User: The target is a YlbF family regulator from a Bacillota bacterium, and the binder is an antibody Fv.
Target sequence: MSVKEKAKDLALSIKESEEFRNLKSAEARLSLDPGAQDLLLELKQKQHRILLAQQTGQQIQEAEIKAIEQLQTQLKLNTTLQALQKAQGELEKLMQEVNETIARELAQ
Starting heavy-chain and light-chain sequences: VH: QVQLQESGPGLVKPSETLSLTCSISGVSVSSSQWSWIRQSPGKGLEWIGYIYGGGNANYNPSLKSRLTISVDTSKNQFSLKITSVTAADTAVYYCASDRVLLLNTLAYWGQGTPVTVSS VL: EIVLTQSPATLSVSPGGRASLSCRASQSVYFFLSWYQQKPGQAPRLVIYGSSDLATDISPRFSGSRSGTDFNLTISRMQSGDFAVYFCQQIYKLPRTFGQGTKLEIK

A model of the two together, with the target as the first chain:
């Protein structure tokens, strides 16, 4: 079996992992949750305003900062977004473990 | 899911151009903010600059005249060039990104690539 | 530019103990401060963002706090994997800046 075919088998095993399935489940849940989608949109809009203010040297107003703090609290309480964040982190950890295993085996 | 990997020459001669590339997987280079950071014994961690969503870059003023950060969407990569390098540019170079859903944090880092400026 | 001053430069703590690391900003950065952990030969790893929010997969033994321009990272029940160098970073104003680091070592 070629290196390419072994890599394909590895990818199939990753797709069968709990980590990958949880990510797909969390993405599907987000697609069906308008409230979580609205919070994510508001976060992106506020993040863009902050980045623009930083680029142009403009001061971020105190009221905007307080609104961002409130939004962060709402995001932390939203279970759909919590599940997505957790799933993304767990898959990233799995992928790092895979890469480290390959690197260790190549160094023998 | 998001992975970053730096690549480029580990040795660069003085007065030449340091050129590094960060390969991104798991997300489109156009969908996020991407930063270059370097680390040296003399200066510690130093933010070099970022590029947002494939838009214009923002650079550390101390390096701005020598810097270019750019995106190649076809290869899902972003790059760093520093012209007219000196020994002061010797460092480990990292590429890094925000995690989706987090307010502007460097949640994902590459492994780092050491660059030495020497004759 | 905003200077972040970390103290102490080195902190010795026994396993199971509690560490408190300080980062002071030269001007207000509000909550836009993050903490990173770096072990030898590795990239920094995000621990705390938004001054007090725990990053994904980080133990709740880590906590961050802010009082004005003074920020603290606290690690309770120190484990072997917690001995590292810790950096704070502000992202409120360009250029984004890091503190010089605090080395947390075994006593």
């Amino acid at each position: 079996m070629s290196v390419k075919e072994k890599a394909k088998d590895l990818a199939l095993s990753i797709k069968e992992s709990e980590e990958f399935r949880n990510l797909k489940s969390a993405e599907a849940r987000l697609s069906l949750d308008p409230g979580a989608q609205d919070l994510l949109l508001e976060l992106k809009q506020k993040q863009h305003r902050i980045l623009l203010a930083q680029q142009t040297g403009q001061q971020i107003q105190e009221a905007e900062i307080k609104a961002i703090e409130q939004l962060q609290t709402q995001l932390k309480l939203n279970t759909t977004l919590q599940a997505l964040q957790k799933a993304q982190g767990e898959l990233e950890k799995l992928m790092q473990e895979v890469n480290e295993t390959i690197a260790r085996e190549l160094a023998q | 899911q998001v992975q970053l990997q730096e690549s480029g020459p580990g040795l660069v001669k003085p007065s030449e151009t340091l050129s590094l590339t960060c390969s991104i997987s798991g997300v489109s280079v156009s969908s996020s903010q991407w930063s270059w950071i370097r680390q040296s014994p003399g200066k510690g961690l130093e933010w070099i600059g970022y590029i947002y969503g494939g838009g214009n870059a923002n650079y550390n003023p101390s390096l701005k005249s020598r810097l270019t950060i750019s995106v190649d969407t076809s290869k899902n990569q972003f790059s760093l060039k520093i012209t007219s390098v000196t020994a002061a540019d010797t460092a480990v170079y990292y590429c890094a990104s925000d995690r989706v859903l987090l307010l502007n944090t460097l949640a994902y880092w590459g492994q780092g690539t050491p660059v030495t400026v020497s004759s | 530019e905003i200077v972040l001053t970390q103290s102490p430069a080195t902190l010795s703590v026994s396993p199971g103990g509690r560490a408190s690391l300080s980062c002071r900003a030269s001007q207000s950065v509000y909550f836009f401060l993050s903490w990173y952990q770096q072990k030898p030969g590795q990239a920094p790893r995000l621990v705390i963002y938004g001054s007090s929010d725990l990053a994904t997969d980080i133990s709740p033994r880590f906590s961050g706090s802010r009082s004005g321009t003074d920020f603290n990272l606290t690690i309770s029940r120190m484990q072997s994997g917690d001995f590292a160098v810790y950096f704070c970073q502000q992202i409120y104003k360009l250029p984004r800046t890091f503190g010089q680091g605090t080395k947390l070592e075994i006593k």
Residues are numbered straight along each chain. The structures and the binding effects discussed here are all computed estimates, and only experiments could confirm them. In the first round, aspartate goes in place of heavy-chain Tyr52 in CDR-H2, together with arginine in place of light-chain Tyr92 in CDR-L3. What should this pair do to target engagement?

Model: In the parent, heavy-chain Tyr52 hydrogen-bonds to target His48 and packs against His48 and Leu51. Light-chain Tyr92 lies against target Ile60, while its backbone hydrogen-bonds to Gln54. Engagement is probably weaker with both substitutions, so the parent stays. Neither new side chain settles into a position the model trusts. A likely reason is that two aromatic rings resting on greasy target residues have given way to charged groups, though the round can't say which loss matters more.

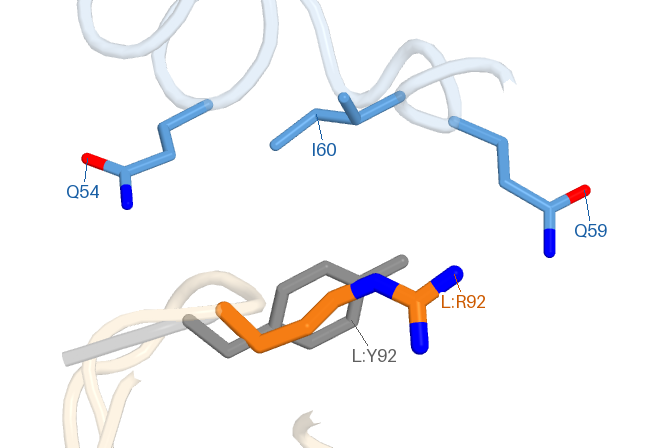
Light-chain arginine in place of Tyr92, with the old side chain in gray, the new one in orange and target residues Gln54, Gln59 and Ile60 in blue. Each close-up shows one of several predicted models, with close polar atoms joined by dashes; some don't hold up in repeat predictions, and the text doesn't count them.

User: Next, tyrosine in place of light-chain Asp53, in CDR-L2. Is that expected to be affinity-enhancing or affinity-reducing?

Model: Asp53 forms a salt bridge with target Lys76 and packs along it. The substitution is expected to be affinity-reducing, and the parent is kept. The model gives no reliable placement for Tyr53. Tyrosine has no negative charge to offer the lysine, so the lost charge pairing probably accounts for at least part of the drop.

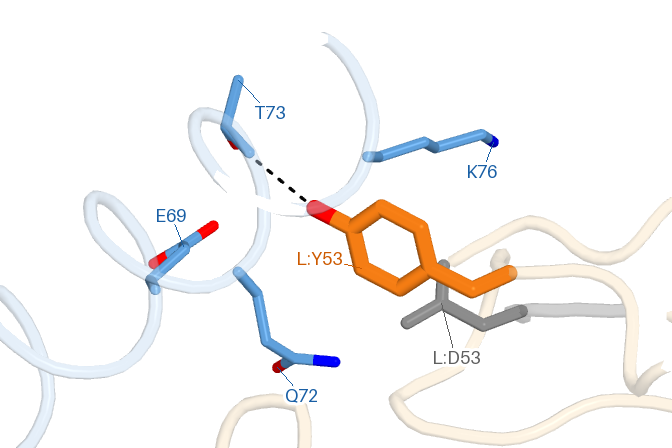
Light-chain tyrosine in place of Asp53, near target residues Glu69, Gln72, Thr73 and Lys76.

User: Now back to CDR-H2: phenylalanine in place of heavy-chain Asn58. How would complex formation fare?

Model: Asn58 only grazes target Gln55. Complex formation is predicted to be strongly favoured by the substitution, a large gain, and this design becomes the new parent. Phe58 now packs on Gln55, and nearby heavy-chain Tyr50 picks up a hydrogen bond to the same glutamine. The larger aromatic surface probably helps by covering Gln55 more fully. One less welcome change is that light-chain Asp57 now sits close to target Glu90, two negative charges near each other.

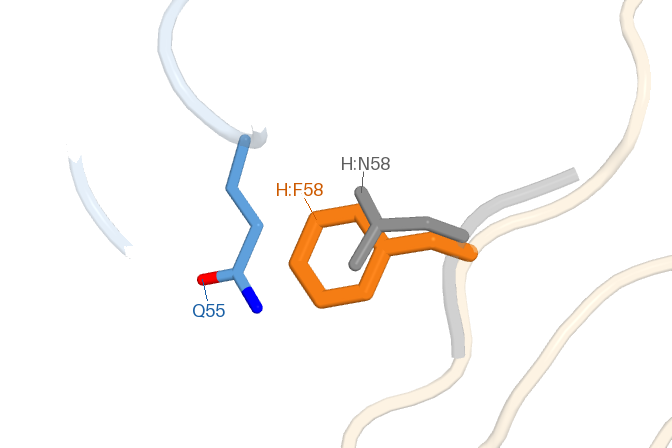
Heavy-chain phenylalanine in place of Asn58, beside target residue Gln55.

User: With Phe58 in the parent, consider isoleucine in place of light-chain Leu94, in CDR-L3. What is the likely consequence for target engagement?

Model: Leu94 packs on target Gln54 and Gln55. Engagement is probably much weaker with isoleucine, and the parent stands. Ile94 has no dependable predicted position. The two residues are equally greasy and equal in size, differing only in where the side chain branches, so shape may matter here. The contacts alone don't explain so large a loss.

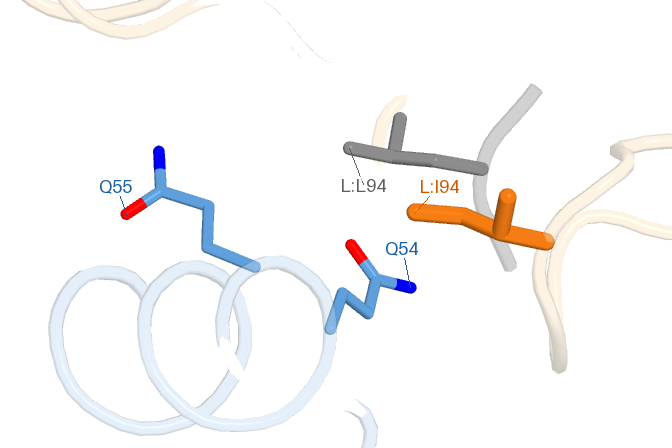
Light-chain isoleucine in place of Leu94, near target residues Gln54 and Gln55.

User: Another trimmed or reshaped aliphatic: valine in place of heavy-chain Leu103, in CDR-H3. Enhancing or reducing?

Model: Leu103 packs on target Gln72 and Leu75, and its backbone hydrogen-bonds to Gln85. The substitution is expected to be affinity-reducing, so the parent doesn't change. Val103 has only light contact with Gln47 and Gln72. Valine is one carbon shorter, which probably leaves less surface to press against the target helices.

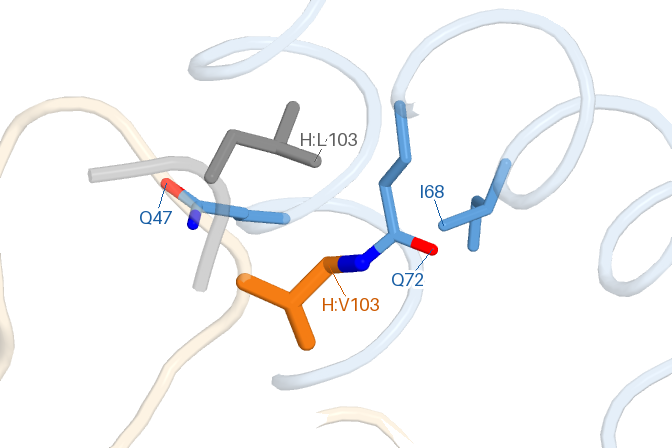
Heavy-chain valine in place of Leu103, with the old binder laid onto the new pose and target residues Gln47, Ile68 and Gln72 shown.

User: In CDR-L1, take valine in place of light-chain Phe32. What happens to complex formation?

Model: Phe32 packs on target Ile50. Complex formation is predicted to be heavily disfavoured, and the parent is retained. The model can't place Val32 with confidence. Valine is still hydrophobic, but it is much smaller and has no ring, so the likely cost is lost bulk against the isoleucine.

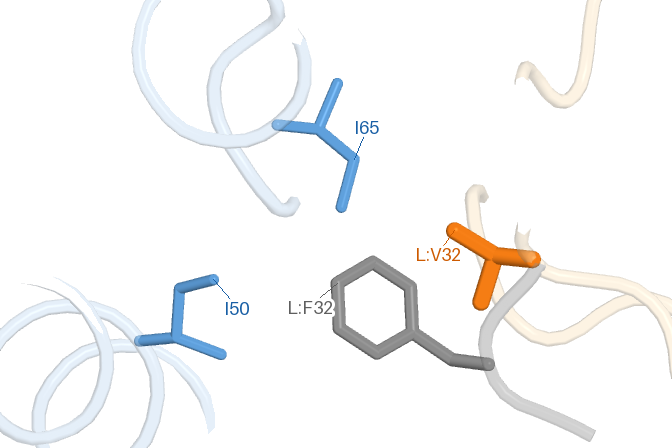
Light-chain valine in place of Phe32, near target residues Ile50 and Ile65.

User: Tyr50 gained a hydrogen bond when Phe58 came in. What if alanine goes in place of this heavy-chain Tyr50, in CDR-H2?

Model: That hydrogen bond, to target Gln55, is what Tyr50 contributes in the parent. Engagement is probably weaker without it, and the parent carries on. Ala50 makes no steady contact with the target. Light-chain Asp57 also moves out of its close approach to target Glu90, which ought to be a relief, yet the design is still predicted to be worse. The lost polar contact and aromatic bulk are the probable cause.

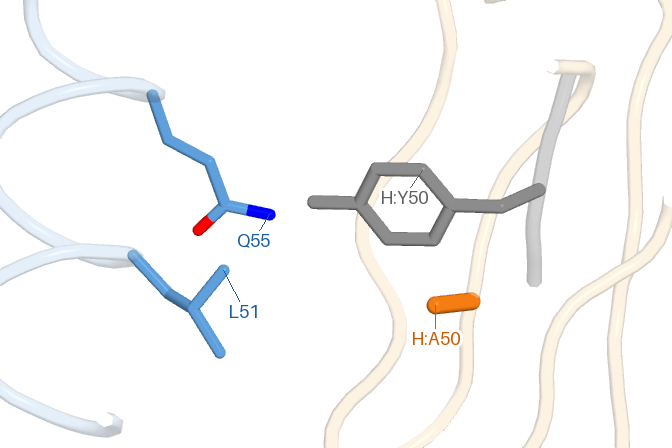
Heavy-chain alanine in place of Tyr50, near target residues Leu51 and Gln55.

User: Further along CDR-H3, glycine goes in place of heavy-chain Asn104. Is this expected to raise or lower affinity?

Model: Asn104 makes only slight contact with target Gln85. The substitution is expected to be affinity-reducing, and the parent remains. Gly104 has no side chain and no steady target contact. Around it, though, heavy-chain Leu103 now packs on Gln47, Tyr108 gains a hydrogen bond to Glu92, and light-chain Asp57 is no longer crowded against Glu90. Those changes look helpful, so the contacts don't explain the predicted loss.

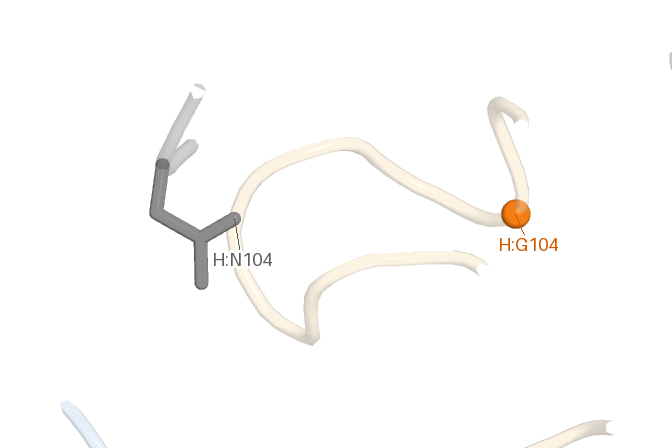
Heavy-chain glycine in place of Asn104, with the old binder laid onto the new pose and no target residue close enough to be drawn.

User: Same position, opposite direction in size: leucine in place of heavy-chain Asn104. What is the predicted effect on complex formation?

Model: The starting point is the same asparagine, with its slight touch on Gln85. Complex formation is predicted to be favoured, and the leucine version becomes the parent. Leu104 packs on target Gln47 and Leu51, and the side chain of light-chain Thr56 gains a hydrogen bond to the backbone of Gln85. The probable reason is that a greasy side chain finds a partner in Leu51 and the carbon chain of Gln47.

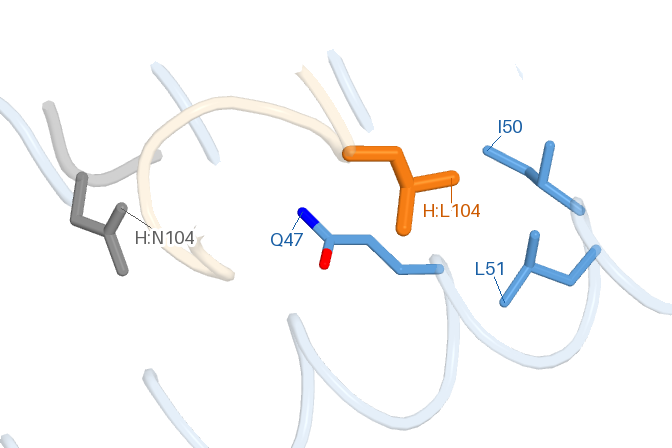
Heavy-chain leucine in place of Asn104, with the old binder laid onto the new pose and target residues Gln47, Ile50 and Leu51 shown.

User: Starting from that parent, a pair: asparagine in place of heavy-chain Val100, in CDR-H3, and arginine in place of light-chain Tyr30, in CDR-L1. What would they do to engagement?

Model: Val100 packs on target Leu43 and Lys44, and its backbone hydrogen-bonds to Gln47. Tyr30 packs on Ile65. Engagement is probably weaker with the pair, so the parent holds. Arg30 looks respectable, keeping Ile65 and adding a salt bridge with Glu62. Asn100, however, only skims Leu43 and Gln47, and Thr56 loses its hydrogen bond to Gln85. Putting a polar side chain against Leu43 is a plausible culprit, but the two substitutions came together and can't be separated.

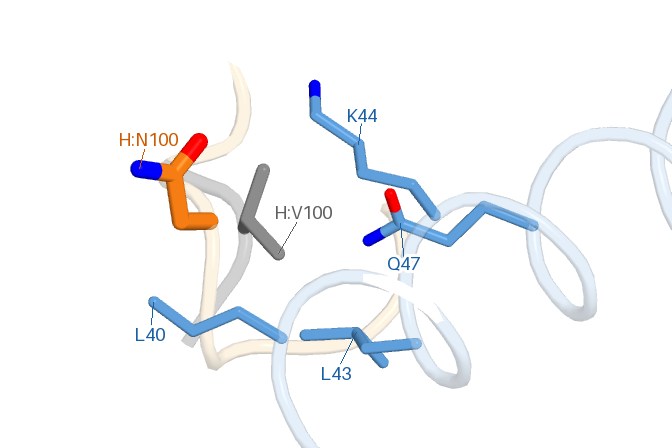
Heavy-chain asparagine in place of Val100, near target residues Leu40, Leu43, Lys44 and Gln47.

User: Isoleucine has been tried at light-chain position 94. How about alanine in place of Leu94?

Model: Leu94 still packs on target Gln54 and Gln55. Alanine there is expected to be affinity-reducing, and the parent is unchanged. Ala94 keeps only a faint touch on Gln54, and heavy-chain Tyr50 packing on Leu51 doesn't make up for it. Lost side-chain surface is the likely reason. The predicted drop is plain, but smaller than the one with isoleucine, so size isn't the whole story here.

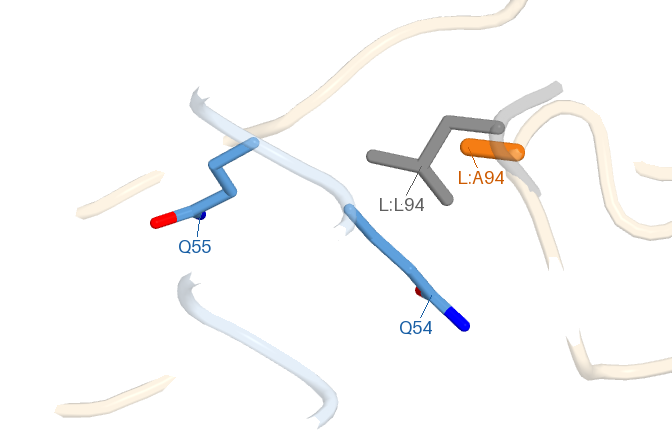
Light-chain alanine in place of Leu94, near target residues Gln54 and Gln55.

User: Two in CDR-H3 next: serine in place of heavy-chain Arg99, and valine in place of heavy-chain Leu102. Do they shift complex formation either way?

Model: Arg99 packs on target Gln88 and forms a salt bridge with Glu92, while Leu102 lightly touches Gln85. The pair is predicted to leave complex formation about as it was, and the parent stays in place. Ser99 has only slight contact with Gln47, and Val102 touches Gln85 much as leucine did. The salt bridge is gone, but the backbone of heavy-chain Leu101 gains a hydrogen bond to Gln85, and light-chain Asp57 gains one to the backbone of Glu90. Gains and losses may roughly cancel.

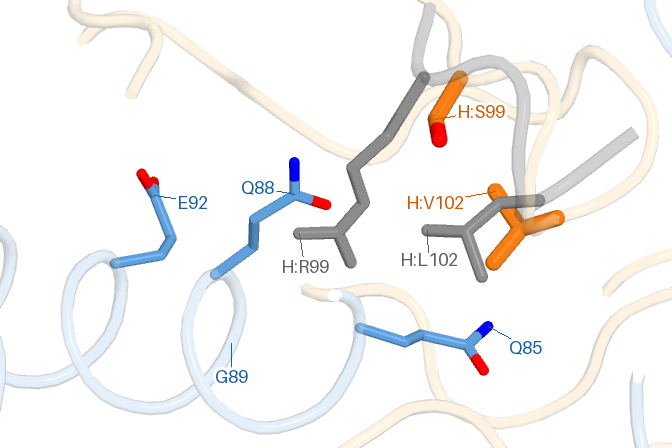
Heavy-chain serine in place of Arg99 and valine in place of Leu102, near target residues Gln85, Gln88, Gly89 and Glu92.

User: Now a framework residue: valine in place of light-chain Tyr49. What is the consequence for target engagement?

Model: Tyr49 hydrogen-bonds to target Gln85. Engagement is probably weaker with valine, and the parent is kept. Val49 makes no steady contact with the target. Valine can't form that side-chain hydrogen bond, which probably explains part of the loss. Heavy-chain Val100 also stops packing on Leu43 and Lys44, so the effect reaches beyond this one residue.

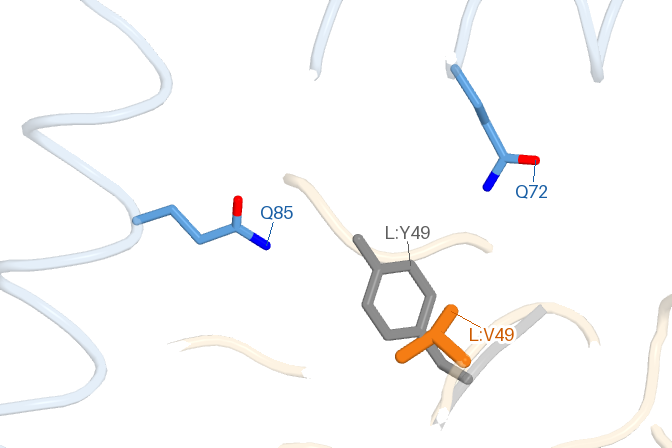
Light-chain valine in place of Tyr49, near target residues Gln72 and Gln85.

User: Position 99 again, with a partner: asparagine in place of heavy-chain Arg99, and glycine in place of heavy-chain Ser32 in CDR-H1. Enhancing or reducing?

Model: Arg99 has its packing on Gln88 and its salt bridge with Glu92, and Ser32 has no steady target contact. The pair is expected to be affinity-enhancing, and it becomes the parent. Asn99 hydrogen-bonds to Gln88, and Gly32 still doesn't touch the target. Heavy-chain Leu101 gains a backbone hydrogen bond to Gln85, and Leu102 packs on that residue, though light-chain Phe32 no longer packs on Ile50. A compact polar group facing Gln88 may suit this spot, but the share due to Gly32 is unknown.

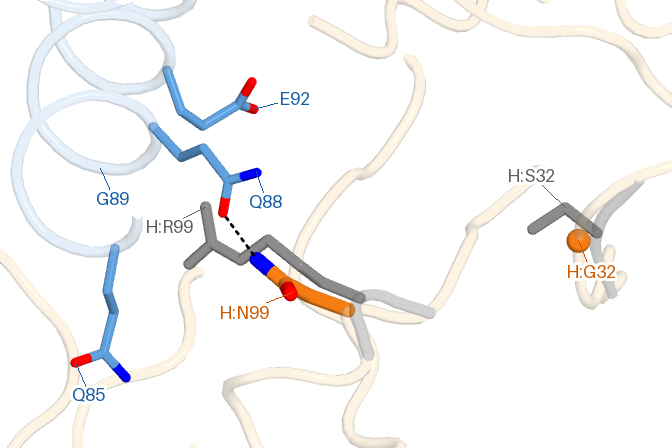
Heavy-chain asparagine in place of Arg99 and glycine in place of Ser32, near target residues Gln85, Gln88, Gly89 and Glu92.

User: On that parent, glutamine goes in place of heavy-chain Leu104. How does complex formation respond?

Model: Leu104 packs on target Gln47 and Leu51. Complex formation is predicted to be disfavoured, and the parent survives. Gln104 packs on the same two residues, and Tyr50 even adds packing on Gln55. With the contacts preserved, polarity is the likeliest difference: glutamine pays more than leucine to sit against Leu51.

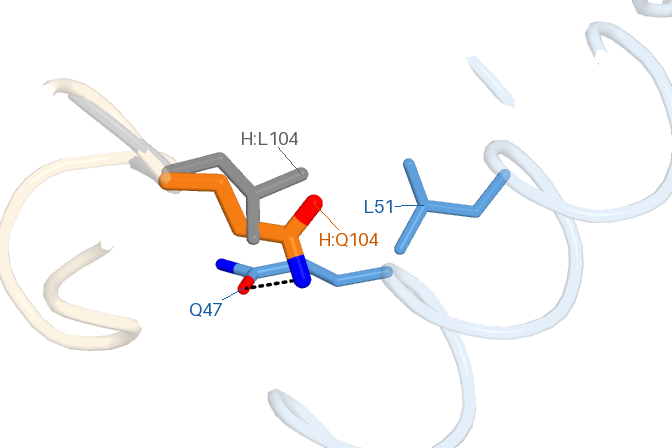
Heavy-chain glutamine in place of Leu104, near target residues Gln47 and Leu51.

User: Which design is the overall best, then?

Model: It is the parent of that last round, carrying heavy-chain Gly32, Phe58, Asn99 and Leu104. It is predicted to be far better than the starting design, with a confidently modelled interface.
Final heavy-chain and light-chain sequences: VH: QVQLQESGPGLVKPSETLSLTCSISGVSVSSGQWSWIRQSPGKGLEWIGYIYGGGNAFYNPSLKSRLTISVDTSKNQFSLKITSVTAADTAVYYCASDNVLLLLTLAYWGQGTPVTVSS VL: EIVLTQSPATLSVSPGGRASLSCRASQSVYFFLSWYQQKPGQAPRLVIYGSSDLATDISPRFSGSRSGTDFNLTISRMQSGDFAVYFCQQIYKLPRTFGQGTKLEIK

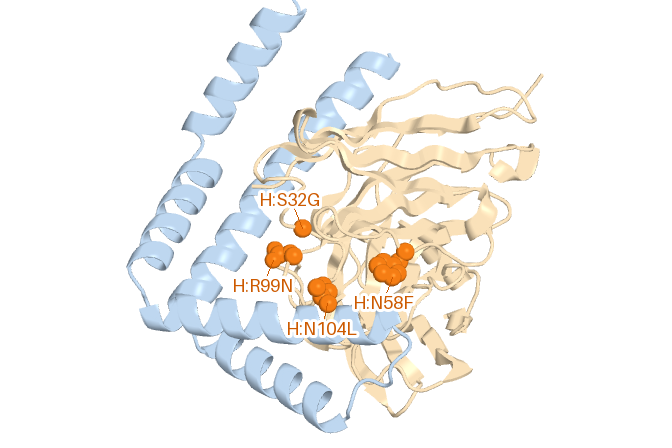
The whole final complex, with the target in pale blue, the binder in pale orange and the side chains that differ from the start as orange spheres.

User: What does this target want from a binder?

Model: The predictions favor greasy and aromatic side chains over the helical stretch from Leu43 to Gln55. On the heavy chain, that means phenylalanine at 58, tyrosine at 50 and leucine at 104, where glycine and glutamine both do worse than leucine. Leucine at 103 is favored over valine. Tyr52 and Val100 look worth keeping, but each was changed only alongside another residue, so the evidence is weaker.

On the light chain, keep Phe32 for its bulk and Leu94 for its particular shape, since both isoleucine and alanine are predicted to lose there. Asp53 suits Lys76 because of its charge, and Tyr49 suits Gln85 through its hydrogen bond. Tyr92 is best left alone too, though it was tested only in a pair.

Heavy-chain position 99 is more forgiving. The salt bridge to Glu92 appears dispensable, and asparagine facing Gln88 is a good choice, with some credit possibly owed to Gly32. Avoid shaving down side chains that already fill the interface, placing polar or charged groups against Leu43, Leu51 or Ile60, and removing the negative charge opposite Lys76. A new contact isn't enough by itself: several designs gained some and were still predicted to bind less well.